# A nanobody against a cold shock protein

An exposed phenylalanine, flanked by other aromatic side chains on a β-sheet, marks this site on the CspA family cold shock protein of Sphingomonas.

Target sequence: MLSGTVYFYHAASGFGVIRADKGGDDAFVHESALRGCGLDRLEPRQRVTYALRTDARGQTCAHDLKLCG

Starting nanobody: EVQLVESGGGLVQPGGSLRLSCAASGFILSSYFSAWYRQAPGKGRELVAGIFYDGEIIYADSVKGRFTISRDNAKNTLYLQMNSLRPEDTAVYYCAAFSILYRGVPDFYTYWGQGTLVTVSS

In silico complex, binder last:
Amino acid sequence: MLSGTVYFYHAASGFGVIRADKGGDDAFVHESALRGCGLDRLEPRQRVTYALRTDARGQTCAHDLKLCG
Amino acid sequence: EVQLVESGGGLVQPGGSLRLSCAASGFILSSYFSAWYRQAPGKGRELVAGIFYDGEIIYADSVKGRFTISRDNAKNTLYLQMNSLRPEDTAVYYCAAFSILYRGVPDFYTYWGQGTLVTVSS
Repeated sequence: MLSGTVYFYHAASGFGVIRADKGGDDAFVHESALRGCGLDRLEPRQRVTYALRTDARGQTCAHDLKLCG
Repeated sequence: EVQLVESGGGLVQPGGSLRLSCAASGFILSSYFSAWYRQAPGKGRELVAGIFYDGEIIYADSVKGRFTISRDNAKNTLYLQMNSLRPEDTAVYYCAAFSILYRGVPDFYTYWGQGTLVTVSS
């Protein structure tokens, strides 16, 4: 599991970006990953844990999101 | 065929300015989240600035007030005006465009350019 901070979430577009801790790549998060974790939206500066999923094209996105308490 | 081609990188002294360009072909850039990323040696790619399809603009805190993103829809081209450059801005800068094909399915199409090197050094 990775940890990071929400950079933004643009509800009209259905995606956001998480800034990874410790200098890793910024990660995309799709709205469907929020619904799968019981979340409606993210807010800037929220702390989250997440896993990465990479498709066959090398495209990577966040999933299994949880808010850090 | 979708292509993003960056240009305008180079060597510049601290305090200097550069303007990066990204010409898009094969798609309408303004229909996408259009963005600049950068990657310094040994670090991950970070989002620098982006323009949403509705024209809303975001900047990373580290560049806010110094960099200006813009998009020329007639030329299908994305720009990044970089002022007051610092050695910490040294990186390969990438143009990117993001599309979500289906709202109900986690399926992203991300297009990346090959990058243009910006070196800020005395």

All structures and binding effects here come from computation, not measurement. Numbering is sequential along each chain and follows no antibody scheme. Every mutation is in the nanobody, and each mutant is compared with the parent sequence, the best design up to that point.

## Tyrosine 109 to leucine

What happens when this CDR3 ring becomes aliphatic?

Prediction: The mutant ranks about level, so the parent sequence stays. Tyr109 rests against target Arg57, which leucine only grazes. Nearby, a backbone hydrogen bond to target Asp55 appears and a salt bridge to Arg57 disappears, changes that may offset each other.

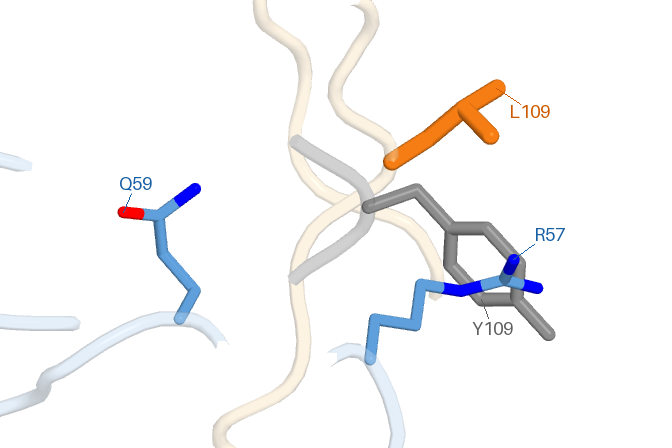
Tyrosine 109 (gray) to leucine (orange), with target Arg57 and Gln59 (blue). Dashes in these pictures mark polar contacts in a single prediction; only those that persist from model to model count as bonds in the text.

## Isoleucine 58 to phenylalanine and glycine 104 to serine

How do a ring in CDR2 and a hydroxyl in CDR3 fare?

Prediction: The pair comes out far ahead and becomes the parent sequence. Ile58 meets only target Phe8, while Phe58 also reaches Tyr7. Ser104 brushes target His30, Ser32 and Arg35, where glycine has no lasting contact, and binder Tyr102 and Arg103 gain hydrogen bonds. This mutant cannot separate the two contributions.

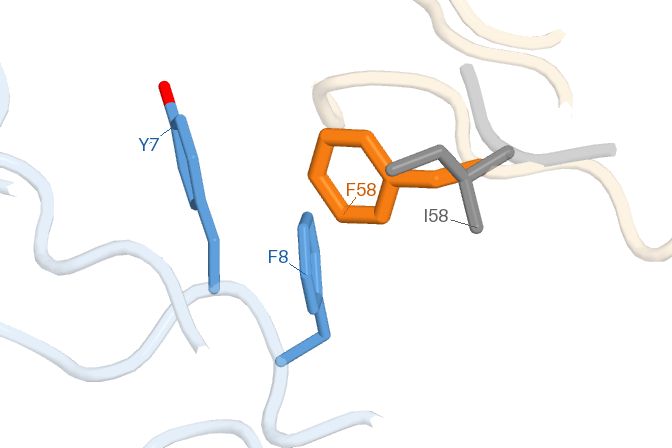
Isoleucine 58 to phenylalanine, with target Tyr7 and Phe8.

## Phenylalanine 58 to valine and phenylalanine 98 to leucine

What follows from removing two rings?

Prediction: The mutant underperforms in silico. Val58 keeps target Phe8 but loses Tyr7, while Leu98 in CDR3 retains target Phe15 and Phe28. The contacts point toward position 58, though neither mutation is isolated.

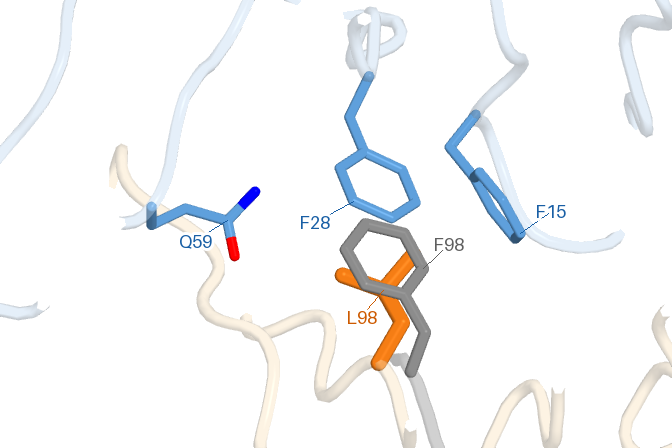
Phenylalanine 98 to leucine, with target Phe15, Phe28 and Gln59.

## Tyrosine 53 to aspartate and serine 104 to arginine

What do two new charges do?

Prediction: They are expected to hurt badly. Tyr53 in CDR2 covers target Ala12 and Ser13, whereas aspartate scarcely reaches Ser13. Arg104 only skims target His30. Binder Asp54 and Ile100 also lose contacts, and either mutation could be responsible.

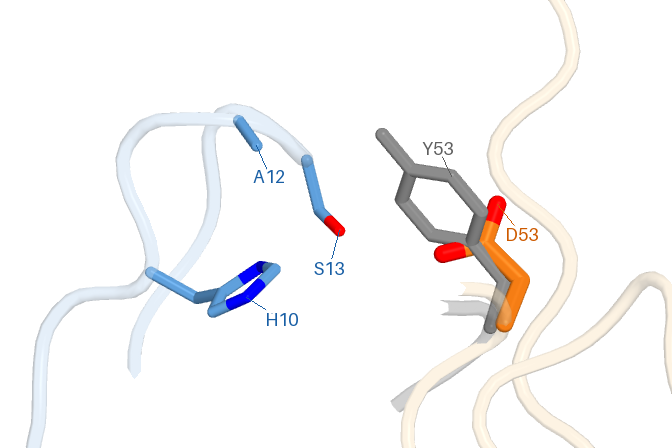
Tyrosine 53 to aspartate, with target His10, Ala12 and Ser13.

## Arginine 103 to leucine and tyrosine 109 to isoleucine

How does a more aliphatic CDR3 compare?

Prediction: It ranks far lower. In the parent sequence, Arg103 forms a salt bridge with target Glu31 and hydrogen bonds to the Ala11 and Ala12 backbone, while Tyr109 leans on target Arg57. The mutant cannot be placed reliably, so its contacts are unknown.

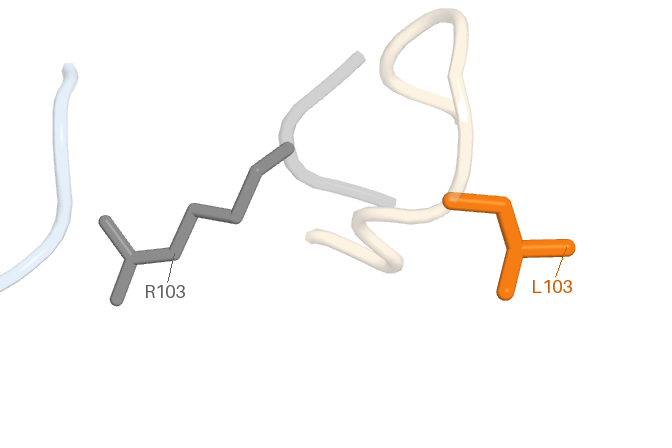
Arginine 103 to leucine, with the old binder overlaid on the new pose.

## Phenylalanine 98 to tryptophan

What does a larger ring do here?

Prediction: The mutant falls far behind. Phe98 touches target Phe15 and Phe28, but tryptophan trades Phe15 for Gln59. Binder Leu47, Tyr53 and Asp61 lose contacts too, suggesting that the bulk disturbs the wider fit.

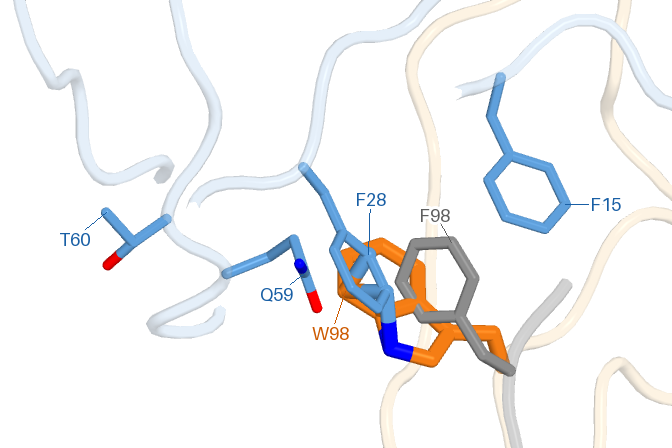
Phenylalanine 98 to tryptophan, with target Phe15, Phe28, Gln59 and Thr60.

## Tyrosine 109 to leucine, with Phe58 and Ser104 present

How does this mutation fare in the current parent sequence?

Prediction: It ranks higher and is carried forward. Leucine again gives up most of tyrosine's contact with target Arg57, now with no changes elsewhere. The contacts do not explain the gain.

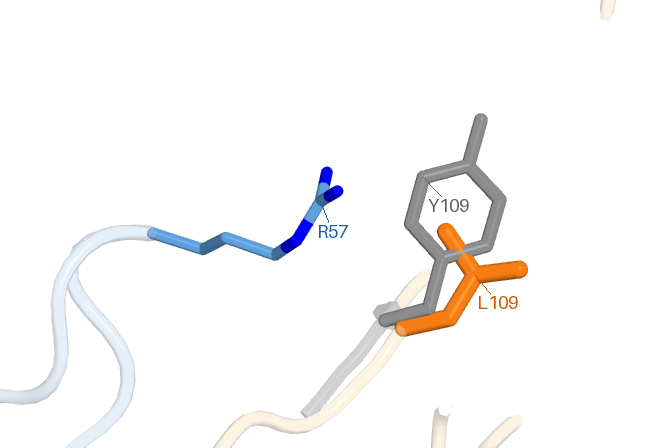
Tyrosine 109 to leucine, with target Arg57.

## Phenylalanine 58 to isoleucine

What happens when position 58 alone reverts?

Prediction: The mutant underperforms by a wide margin. Isoleucine holds target Phe8 but loses Tyr7. Since binder Ser104 stays, this isolates the value of Phe58, probably because its broad, flat ring spans both aromatic neighbours.

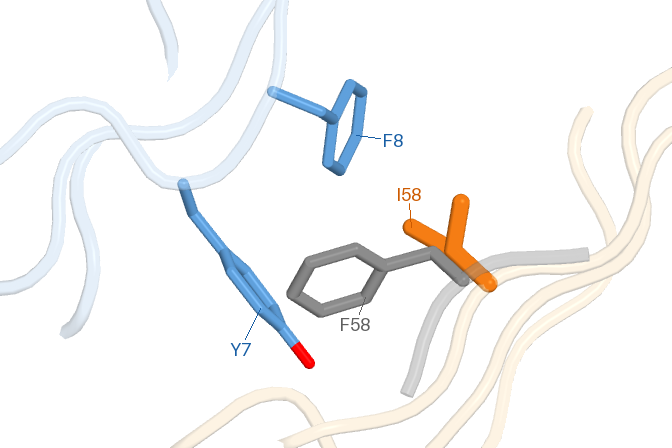
Phenylalanine 58 to isoleucine, with target Tyr7 and Phe8.

## Threonine 110 to glutamate

How does an acid late in CDR3 fare?

Prediction: It comes out behind. Both side chains lie against target Gln59, but binder Phe108 loses its backbone hydrogen bond to target Asp55. That loss may outweigh the polar contacts gained elsewhere.

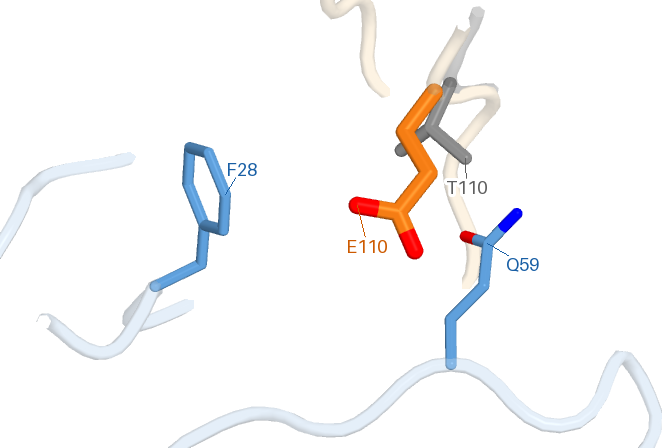
Threonine 110 to glutamate, with target Phe28 and Gln59.

## Isoleucine 100 to threonine

What does a smaller, polar residue do at this CDR3 position?

Prediction: The mutation is expected to hurt. Ile100 sits against target Gly14, Phe15 and His30. Threonine loses Gly14 and hydrogen bonds to the target's Ser13 backbone, apparently too little return for the lost nonpolar surface.

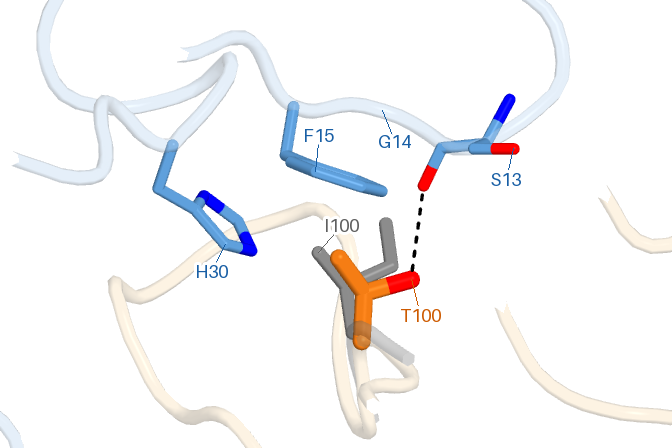
Isoleucine 100 to threonine, with target Ser13, Gly14, Phe15 and His30.

## Phenylalanine 98 to valine

What does a small, branched side chain do here?

Prediction: Valine outperforms phenylalanine in silico and joins the parent sequence. It touches target Phe15 and Phe28, whereas Phe98 in this background meets only Phe28. Binder Tyr37 gains target Phe28, and binder Phe108 gains target Val29 and Gln59. Less bulk may let these neighbours settle closer, which would also fit the tryptophan result.

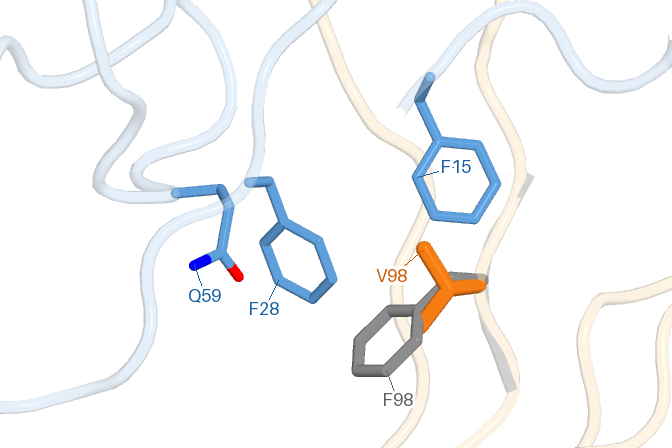
Phenylalanine 98 to valine, with target Phe15, Phe28 and Gln59.

## Phenylalanine 58 to isoleucine, with Val98 present

How does this reversion compare now?

Prediction: It ranks lower. The side chain again keeps target Phe8 and loses Tyr7. Binder Leu47 and Ala60 pick up contacts with Tyr7, which may be why the drop is milder than before.

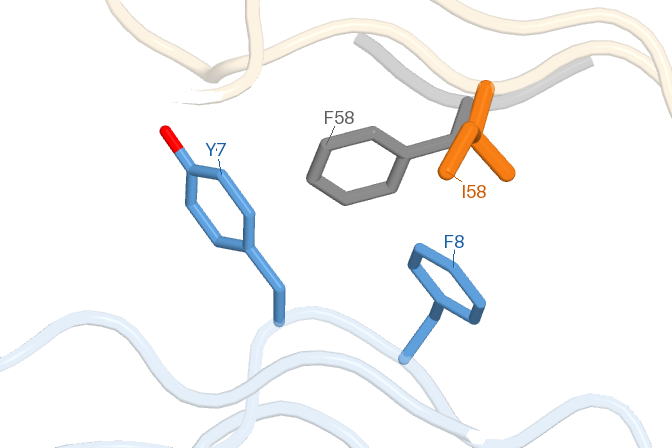
Phenylalanine 58 to isoleucine, beside target Tyr7 and Phe8.

## Phenylalanine 58 to aspartate and tyrosine 102 to serine

What if two aromatics become small and polar?

Prediction: The mutant comes out far behind. Asp58 loses target Tyr7 and puts a charge against nonpolar Phe8, a likely cost. Ser102 in CDR3 preserves tyrosine's backbone hydrogen bond to target His30, though it may still share the blame.

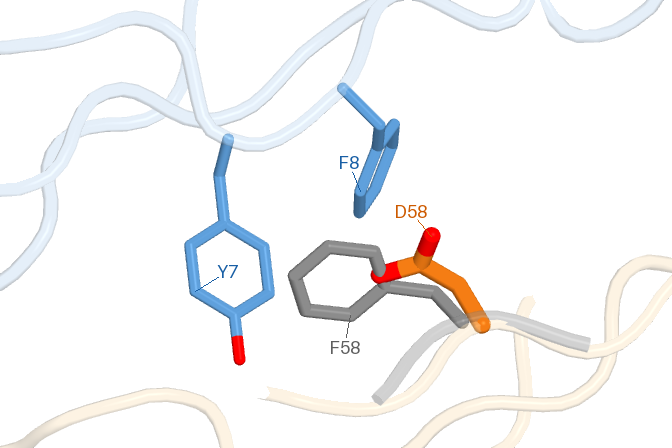
Phenylalanine 58 to aspartate, with target Tyr7 and Phe8.

## Phenylalanine 108 to tryptophan

What comes of enlarging this CDR3 ring?

Prediction: It is expected to hurt greatly. Phe108 nestles among target Phe15, Phe28, Val29, His30, Gln59 and Cys61. Tryptophan rests against target Asp55 but loses Phe15, Val29 and His30, along with backbone hydrogen bonds to Asp55 and Arg57. It seems too large for the same niche.

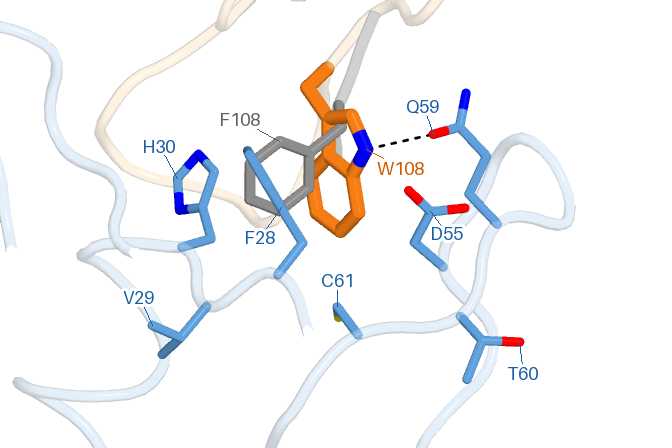
Phenylalanine 108 to tryptophan, with target residues including Phe28, Val29, His30 and Asp55.

## Aspartate 107 to histidine

What does removing this CDR3 charge do?

Prediction: The ranking is essentially unchanged, and aspartate stays. Asp107 hydrogen bonds to the backbone of target Ala56 but lies near the like-charged Asp55. Histidine simply leans on Ala56, so relief from repulsion may balance the lost bond.

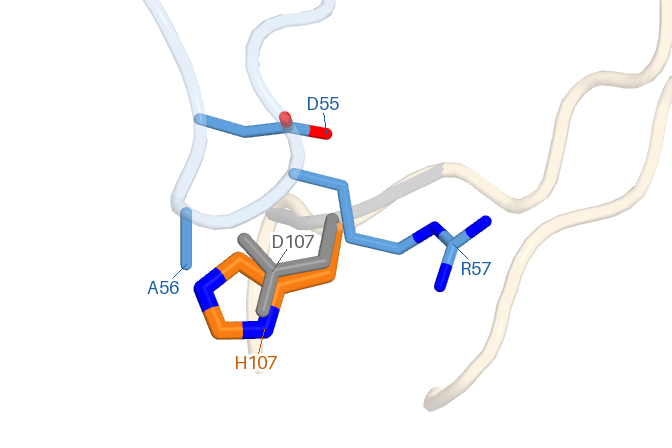
Aspartate 107 to histidine, with target Asp55, Ala56 and Arg57.

## Arginine 103 to serine

How does a short, neutral side chain compare?

Prediction: It underperforms severely. Serine makes no lasting contact, giving up the salt bridge to target Glu31 and hydrogen bonds to Ala11, Ala12 and Arg35. Arginine's reach and charge both appear to matter.

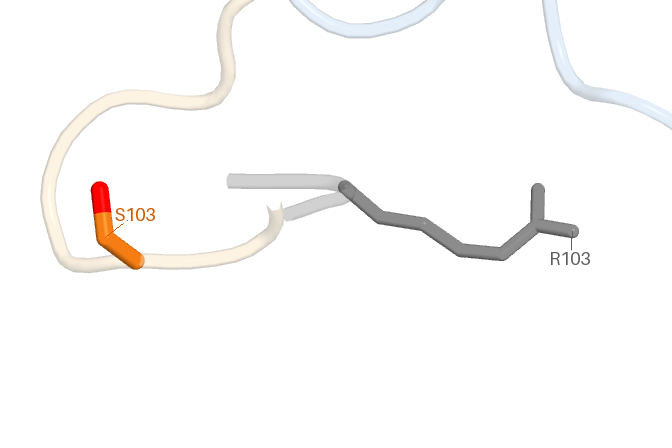
Arginine 103 to serine, with the old binder overlaid on the new pose.

## What does this target want from a binder?

The highest-ranked design carries isoleucine 58 to phenylalanine, phenylalanine 98 to valine, glycine 104 to serine and tyrosine 109 to leucine. It comes out far ahead of the start in the prediction, with a confidently modelled interface.

Final nanobody: EVQLVESGGGLVQPGGSLRLSCAASGFILSSYFSAWYRQAPGKGRELVAGIFYDGEIFYADSVKGRFTISRDNAKNTLYLQMNSLRPEDTAVYYCAAVSILYRSVPDFLTYWGQGTLVTVSS

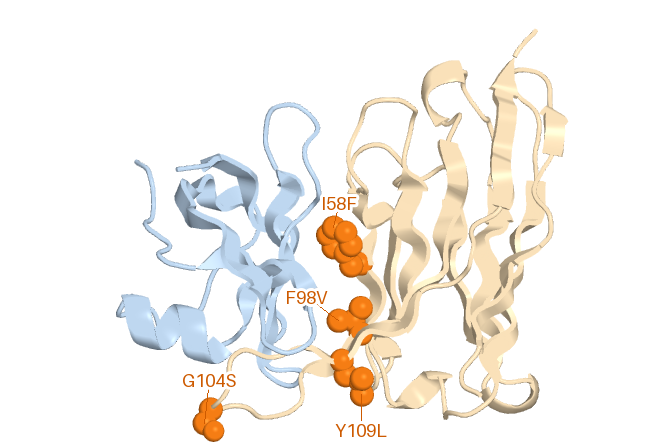
The final complex, with the target pale blue, the binder pale orange and side chains that differ from the start as orange spheres.

The predictions favor hydrophobic side chains sized to the target's aromatic face. On the binder, that means phenylalanine at 58 across target Tyr7 and Phe8, compact valine at 98 and phenylalanine at 108 against target Phe15 and Phe28, and isoleucine at 100 beside target Gly14 and His30. They also favor arginine at 103 as a polar anchor to target Glu31. Leucine at 109 helps in only one of two backgrounds, position 107 tolerates histidine, and serine at 104 is never tested alone.

The predictions disfavor tryptophan at binder positions 98 and 108, threonine at 100, glutamate at 110, and losing either the ring at 58 or the arginine at 103.